Designing a minibinder for an RNA 2',3'-cyclic phosphodiesterase

This site mixes aromatic and aliphatic side chains with acids and bases, spread over strands and loops. A binder has to cover oily surface without stripping water from charges that it cannot pair. The target is an RNA 2',3'-cyclic phosphodiesterase from unclassified Betaproteobacteria, possibly one domain of it, and the binder has 64 residues in three helices. All structures and outcomes here are computed, and none has been confirmed by experiment.

Target sequence: MDHGRVVRLFFALWPPAKTAHALARWTHEVAHGTGGTPTANDSIHLTLAFLGEADAAKAYNAAQRVQGARHTLPIDHAEYWKHNKIVWVGPQTMPAPLAALVNQLHGSLREHGFVLEDRAFAAHITLLRKAKPPKSLLPLPRVEWPVNEMLLMRSRTSPKGSTYEPLERFPLQA

Starting binder: DEEELNEIFEGLFYNAPDGEDKEDVKENLKFAKKLYKKYKGKMSKNDKKYYKLIAKEFKKFLKK

Backbone model:
Amino acid sequence: MDHGRVVRLFFALWPPAKTAHALARWTHEVAHGTGGTPTANDSIHLTLAFLGEADAAKAYNAAQRVQGARHTLPIDHAEYWKHNKIVWVGPQTMPAPLAALVNQLHGSLREHGFVLEDRAFAAHITLLRKAKPPKSLLPLPRVEWPVNEMLLMRSRTSPKGSTYEPLERFPLQA
Amino acid sequence: DEEELNEIFEGLFYNAPDGEDKEDVKENLKFAKKLYKKYKGKMSKNDKKYYKLIAKEFKKFLKK
């Protein structure tokens, strides 16, 4: 065991393969015009809370009280952020179950002493980095992301890049 | 300016998840620091603490 060592942690939603492939396919088409580096298919995710280097047991305990509902997250909005040179996607309208999940998670994390931002949560899925400004983005087909669990993830950085390991799974309620 | 604040935080996360090389992380951290300096007067106490926590994480990635 890590003797309570600090590991880099975040809570996230991970898409099923069908969702990841649909998003990756759109991203590769966008990249023909903009260039850039697509997010790897198995790395596409929606971060709910980034904790930085933190105690995994404490983060796990904070998440145990969270009661979220299964739902479908529509991915139907795309945008380019010029300062970061990224293309990201997300829902045009925040689903009520997702908002409730995040509110509970952030509340419990704050109660357990974690530092979080005060700014309102906005769902952003980064798909492409180092992109040149597009004249316009290709229309995003409506992609549906069935959400059935939240994950506590460990992030590691190596010479080959970052890797992700799920530490805990938190099934959502039907 | 709300868009720029979003770009600060997402830019820092951007460099962690996908294995960007150190030069990309350095450039994005420099940009985030510039925007932090520009907007810190409008940021809440917790938003400033959160920025510092995240910036520290990425500085550790850049150490030699």

Each trial makes substitutions in the binder and is compared with the best design so far. When several come together, the outcome belongs to the whole set.

1. Would K64L disrupt predicted binding to the target? Result: No, it greatly enhances it. The binder's terminal lysine has no steady partner, whereas leucine lies against target G4, R5, V6, S158 and P159. A nonpolar side chain probably anchors the tail on this patch, and binder loop residue D18 also gains a backbone hydrogen bond to target S162. K64L is carried forward.

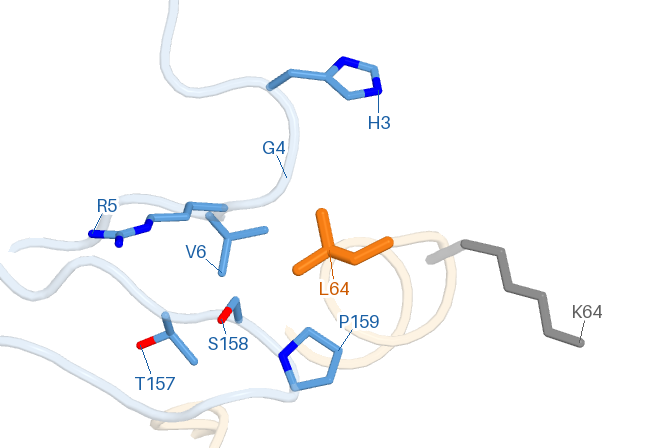
K64L near target V6, S158 and P159, with the old binder laid onto the new pose, the old side chain gray, the new one orange and target residues blue. Throughout, dashed lines are the polar contacts of just the one model drawn; the text counts only contacts that most of the models share.

2. Is predicted binding preserved, improved or reduced following E10D/P17V/G19L/N28Q? Result: Improved. In helix 1, D10 adds a salt bridge to target R119, while V17 nestles against target F10, T47, F50 and Y164, plausibly covering oily surface that proline misses. The backbone of loop residue L19 hydrogen-bonds to target S162, and the longer Q28 reaches target N84. All four are kept.

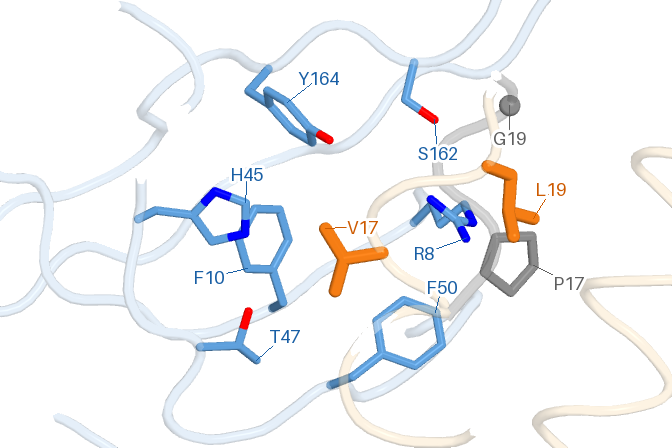
P17V and G19L near target F10, T47, F50 and S162, with the old binder laid onto the new pose.

3. Up, down or flat: modelled binding after D10L/F13V/K60Q? Result: Down. L10 still touches target W81 and H124 but cannot pair with R119. The smaller V13 hardly reaches the target, and Q60 in helix 3 gives up the salt bridge to target E53. Lost charge pairs and looser packing may both contribute, and the set is dropped.

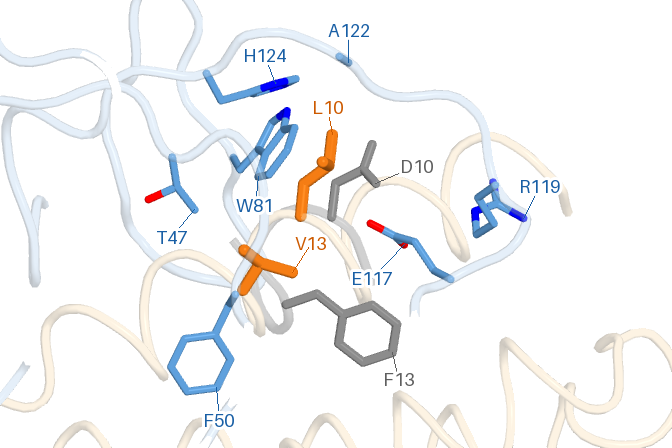
D10L and F13V with target F50, W81, R119 and H124.

4. Does the L12T/Y14F/Q28M variant retain less predicted affinity than the best design so far? Result: Yes, it retains less. Without its hydroxyl, binder residue 14 loses a hydrogen bond to the backbone of target A122 and rests on target F50 instead. M28 touches target N84 without the glutamine's hydrogen bond, and position 12 stays peripheral. The missing polar links are a likely cost, and nothing is kept.

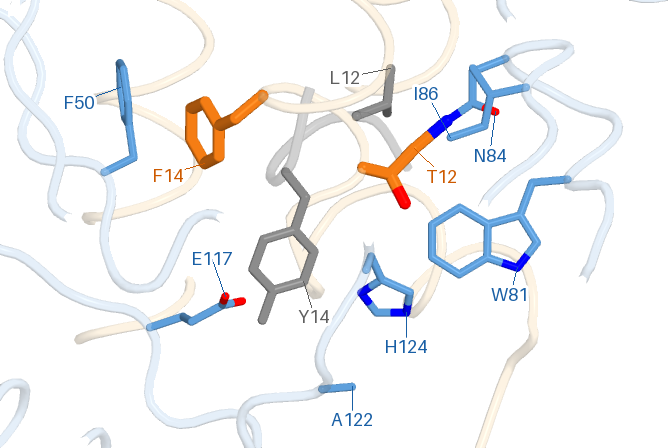
Y14F and L12T with target F50, N84, A122 and H124.

5. Does E7H/F13W/N15Q/F61L weaken the binder's modelled hold on the target? Result: Yes, the hold is much reduced. The bulky W13 lies on target T47, A49 and F50, away from phenylalanine's partners E117 and R119, and Q15 loses the hydrogen bond to target T126. H7 and L61 keep their main partners. Binder L19 also loses its backbone-to-backbone bond with target S162, perhaps because helix 1 sits differently. The set is discarded.

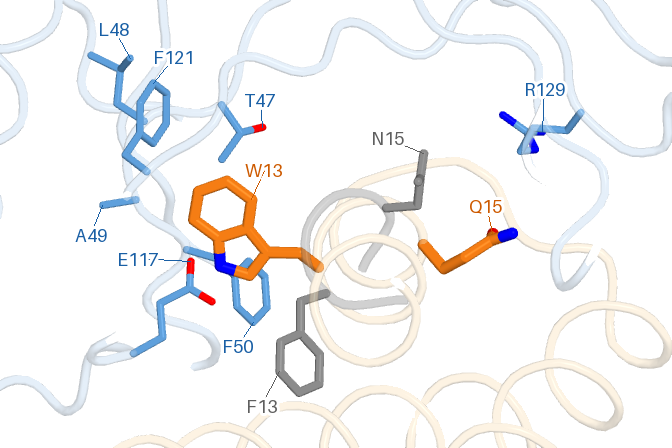
F13W and N15Q with target T47, A49, F50 and R129.

6. Is F13I/N15I/D24E/E57T bad news for predicted binding? Result: No, it is good news. I13 meets target F50 and I15 meets target I86, both nonpolar matches. In helix 2, the longer E24 forms a salt bridge with target R129. T57 gives up a salt bridge to target R8 but still touches R8 and F50. The gains appear to outweigh that loss, and all four go forward.

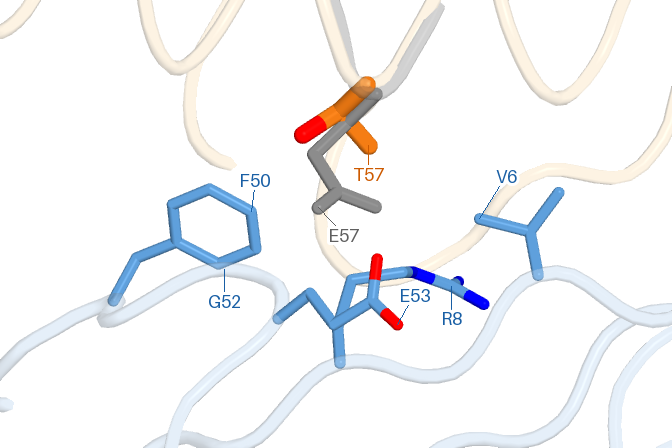
E57T with target R8, F50 and E53.

7. Would L19R/F31Y/Y50E/T57I disrupt predicted binding? Result: Yes, severely. The variant has no reliable pose, so only the old contacts offer clues. Binder Y50 lies along target F50, V115, L116 and E117, where glutamate would replace a broad ring with a charge beside another acid. Arginine at 19 would approach target R8. Either could be unfavorable, and the set is rejected.

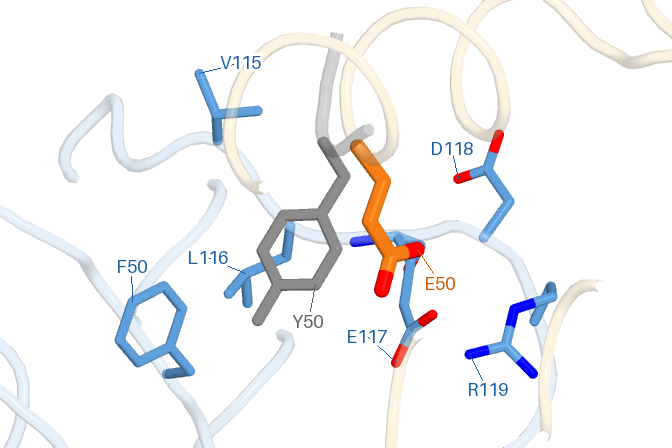
Y50E near target F50, V115 and E117, with the variant laid onto the earlier design's pose.

8. Is predicted binding preserved, improved or reduced following F9D/I13K/S44H/T57M? Result: Greatly reduced. D9 and K13 form salt bridges with target R119 and E117, and M57 spreads onto target V6, G52 and E53. However, H44 loses serine's hydrogen bond to target D118, and binder N46 loses its own too. The new ion pairs may not repay the cost of putting charges where nonpolar side chains sat. None is retained.

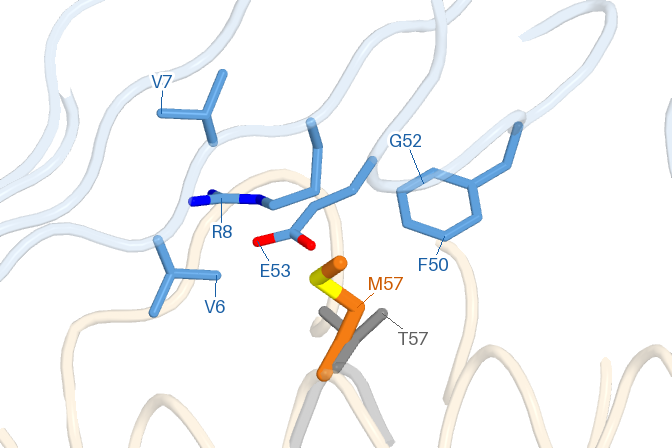
T57M with target V6, R8, G52 and E53.

9. Up, down or flat: modelled binding after D18E? Result: Flat. Both acids form a salt bridge with target R129 and a hydrogen bond with target Y164. This loop position seems to accommodate the extra methylene without profiting from it, so D18 stays.

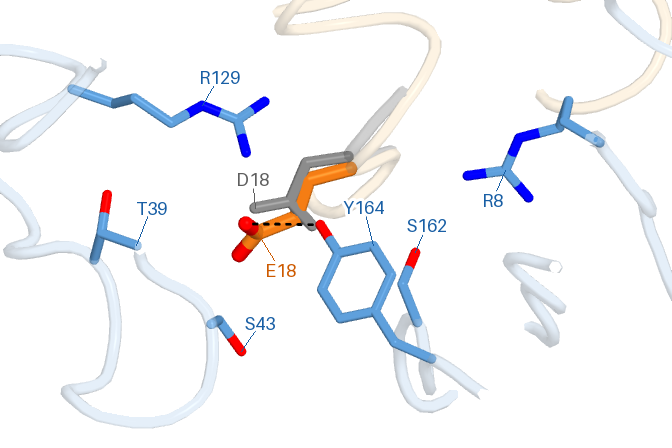
D18E with target R129 and Y164.

10. Does the Y14Q/E20Q/F31L variant retain less predicted affinity than the best design so far? Result: No, it holds more. Q14 hydrogen-bonds to target T126, which the tyrosine only leans against, so an amide may suit this polar spot. L31 keeps the contact with target H83. Q20 gives up a salt bridge to target R129, but binder D18 and E24 still pair with that arginine. All three are adopted.

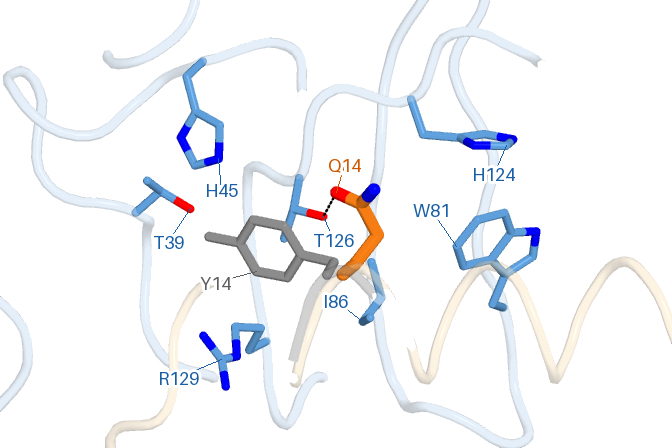
Y14Q with target H124, T126 and R129.

11. Does E4Y/I8V/L31I/D47N weaken the modelled hold? Result: No, the hold is about the same. Around target H83, Y4 gains contact, V8 keeps it and I31 largely withdraws. In helix 3, N47 removes a charge close to target E117 and D118 but loses a hydrogen bond to the backbone of R119. These trades may cancel, and the best design so far stands.

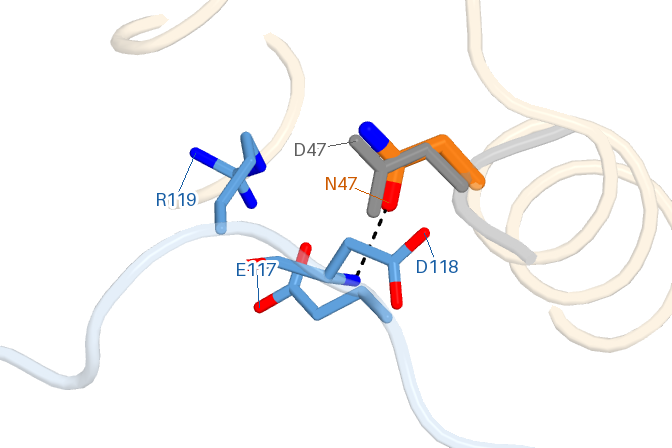
D47N with target E117, D118 and R119.

12. Is E7D/E27D/N46K bad news for predicted binding? Result: No, neither good nor bad. D7 stays against target W81, while the shorter D27 loses its salt bridge to target K85. K46 still touches target D118 but drops the hydrogen bond and nears the positive target R110. The lost bonds seem dispensable here, though the set is not adopted.

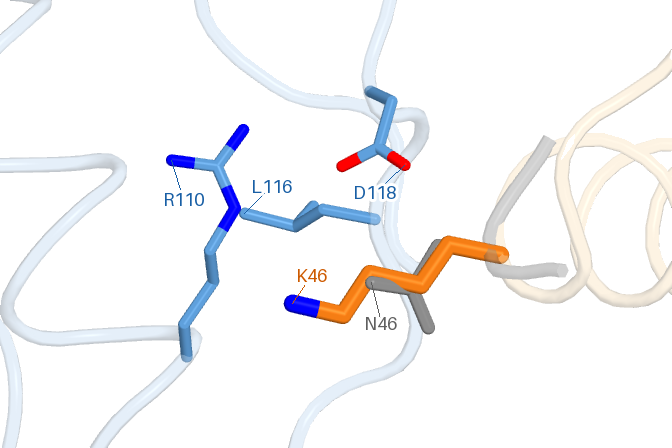
N46K with target R110 and D118.

13. Would E7N/E24K/K49N/L64F disrupt predicted binding? Result: Yes, severely, leaving no dependable pose. Lysine at 24 would put a positive charge where glutamate meets target R129 and K130, making repulsion a plausible cause. The other substitutions, including a larger ring where L64 touches target V6, cannot be excluded. All are dropped.

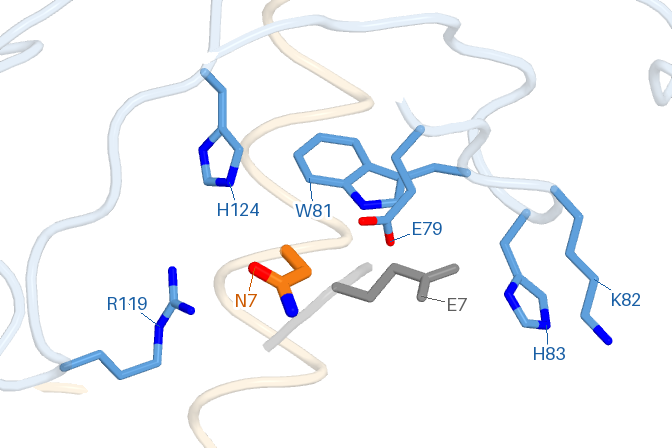
E7N near target E79 and W81, with the variant laid onto the earlier design's pose.

14. Is predicted binding preserved, improved or reduced following E7A/E24Q/K49Q/F61L? Result: Reduced. A7 and L61 keep their contacts with target W81 and T157, and position 49 remains marginal. The neutral Q24 loses the salt bridge to target R129 and scarcely meets K130, again suggesting that an acid suits this basic patch. The set is not kept.

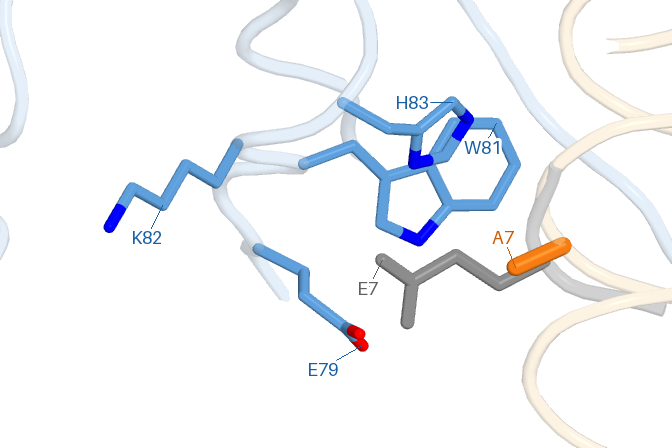
E7A with target E79 and W81.

15. Up, down or flat: modelled binding after D21G? Result: Flat. Glycine removes the loop's salt bridge to target K130 at no evident cost. That pair may contribute little, perhaps because water competes for it or because binder E24 remains nearby. D21 stays.

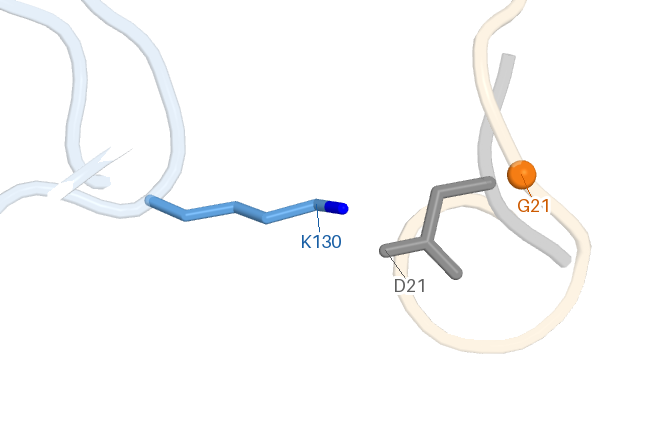
D21G with target K130.

16. Does the E4Q/L19D/D47H/K49Y variant retain less predicted affinity than the best design so far? Result: Yes, it retains less. D19 loses leucine's contacts with target R8 and S162, its backbone bonding to target R129 and Y164 instead, which suggests a shifted loop. H47 loses the hydrogen bonds to the backbone of target D118 and R119. Q4 and Y49 gain contact with target H83 and V115, apparently too little to compensate. The set is rejected.

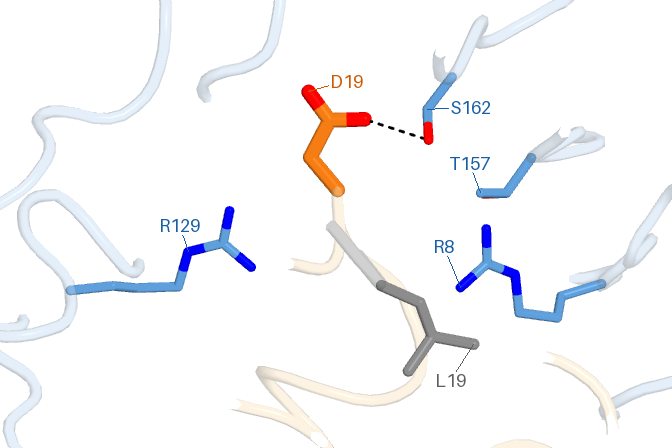
L19D with target R8, R129 and S162.

17. Does Q14D/V17M/L19I/D47N weaken the modelled hold? Result: Yes, the hold is much reduced. D14 hydrogen-bonds to target H124 and T126, M17 keeps valine's partners, I19 still bonds to target S162, and N47 behaves as in trial 11. Binder A16 and I54 both lose touch with target F50, so the longer methionine may disturb packing there, but the contacts do not fully explain so large a fall. Nothing goes forward.

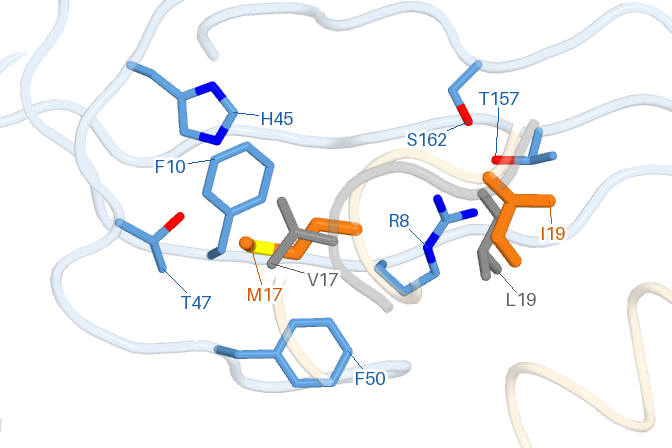
V17M and L19I with target F10, T47, F50 and S162.

18. Is F9W/Q14Y/Q20L/L31T bad news for predicted binding? Result: Yes, it is bad news. Restoring tyrosine at 14 exchanges the hydrogen bond to target T126 for one to the backbone of target A122, and T31 only grazes target H83. W9 adds a hydrogen bond to target E117, and L20 touches target R129. Binder N6 and I8 lose backbone hydrogen bonds, hinting that helix 1 is less well seated. The set is dropped.

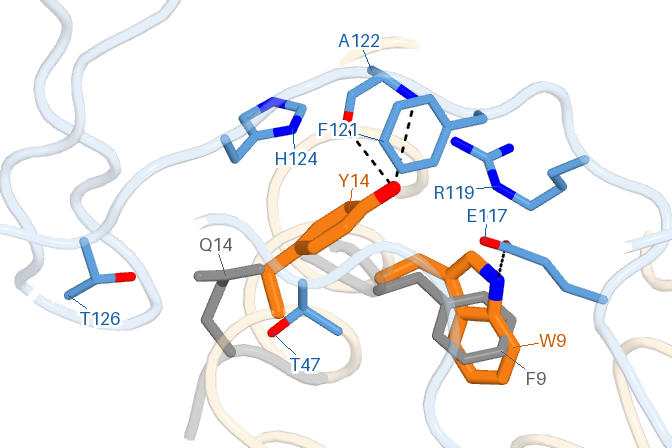
Q14Y and F9W with target E117, R119, A122 and T126.

19. Would E24N/Q28Y/L31M/D47E disrupt predicted binding? Result: Yes, it is weakened. N24 makes a hydrogen bond to target R129 in place of a salt bridge, Y28 loses the bond to the backbone of target H83, and M31 still touches H83. E47 keeps its charge but loses the bonds to the backbone of target D118 and R119. Poorer polar pairing is a likely cause, and the set is not kept.

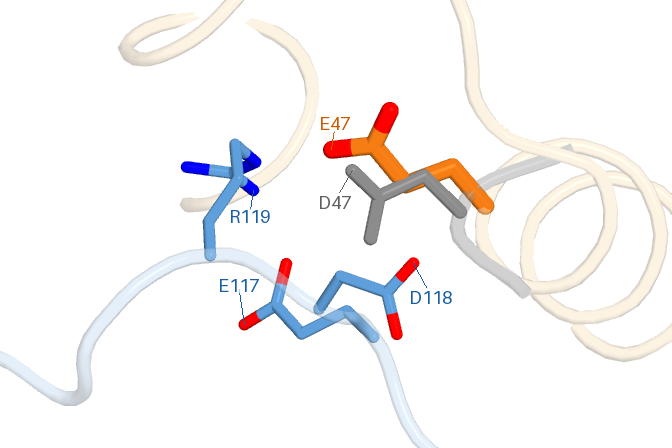
D47E with target E117, D118 and R119.

The best design overall comes from trial 10 and combines the substitutions of trials 1, 2, 6 and 10. Its interface is modelled with confidence, and it is predicted to bind far better than the start.

Final binder: DEEELNEIFDGLIQIAVDLQDKEEVKEQLKLAKKLYKKYKGKMSKNDKKYYKLIAKTFKKFLKL

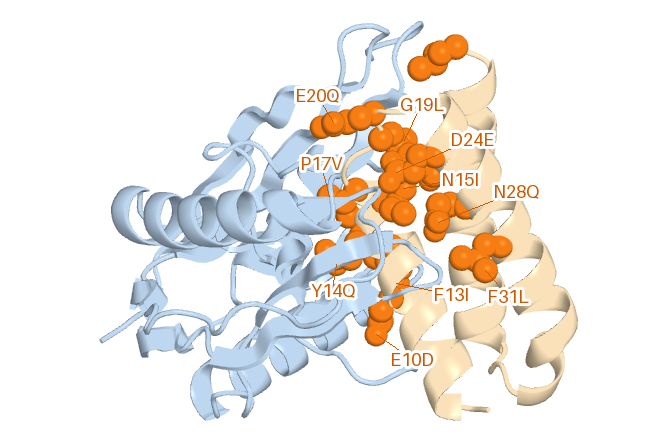
The whole final complex, with the target pale blue, the binder pale orange and side chains that differ from the start shown as orange spheres.

What does this target want from a binder? The predictions favor leucine at binder position 64, beside target V6, the only gain traced to a single substitution. Other preferences are inferred from sets. They include compact nonpolar residues at 13, 15 and 17, with V17 against target F10, T47 and F50, leucine at 19 by target R8, and leucine at 31 by target H83. In helix 3, they favor the small T57 and keeping the rings of Y50 and F61.

Among polar contacts, the predictions favor D10 for target R119, an acid of either length at 18 and glutamate at 24 for target R129, and glutamines at 14 and 28 for target T126 and N84. The salt bridges from binder positions 21 and 27 look optional. Designs fare worse when they carry a charge at 13, 19 or 50, lose the acid at 24, or enlarge V17 or T57. Added contacts alone are a poor guide, since even new salt bridges can accompany much weaker predicted binding.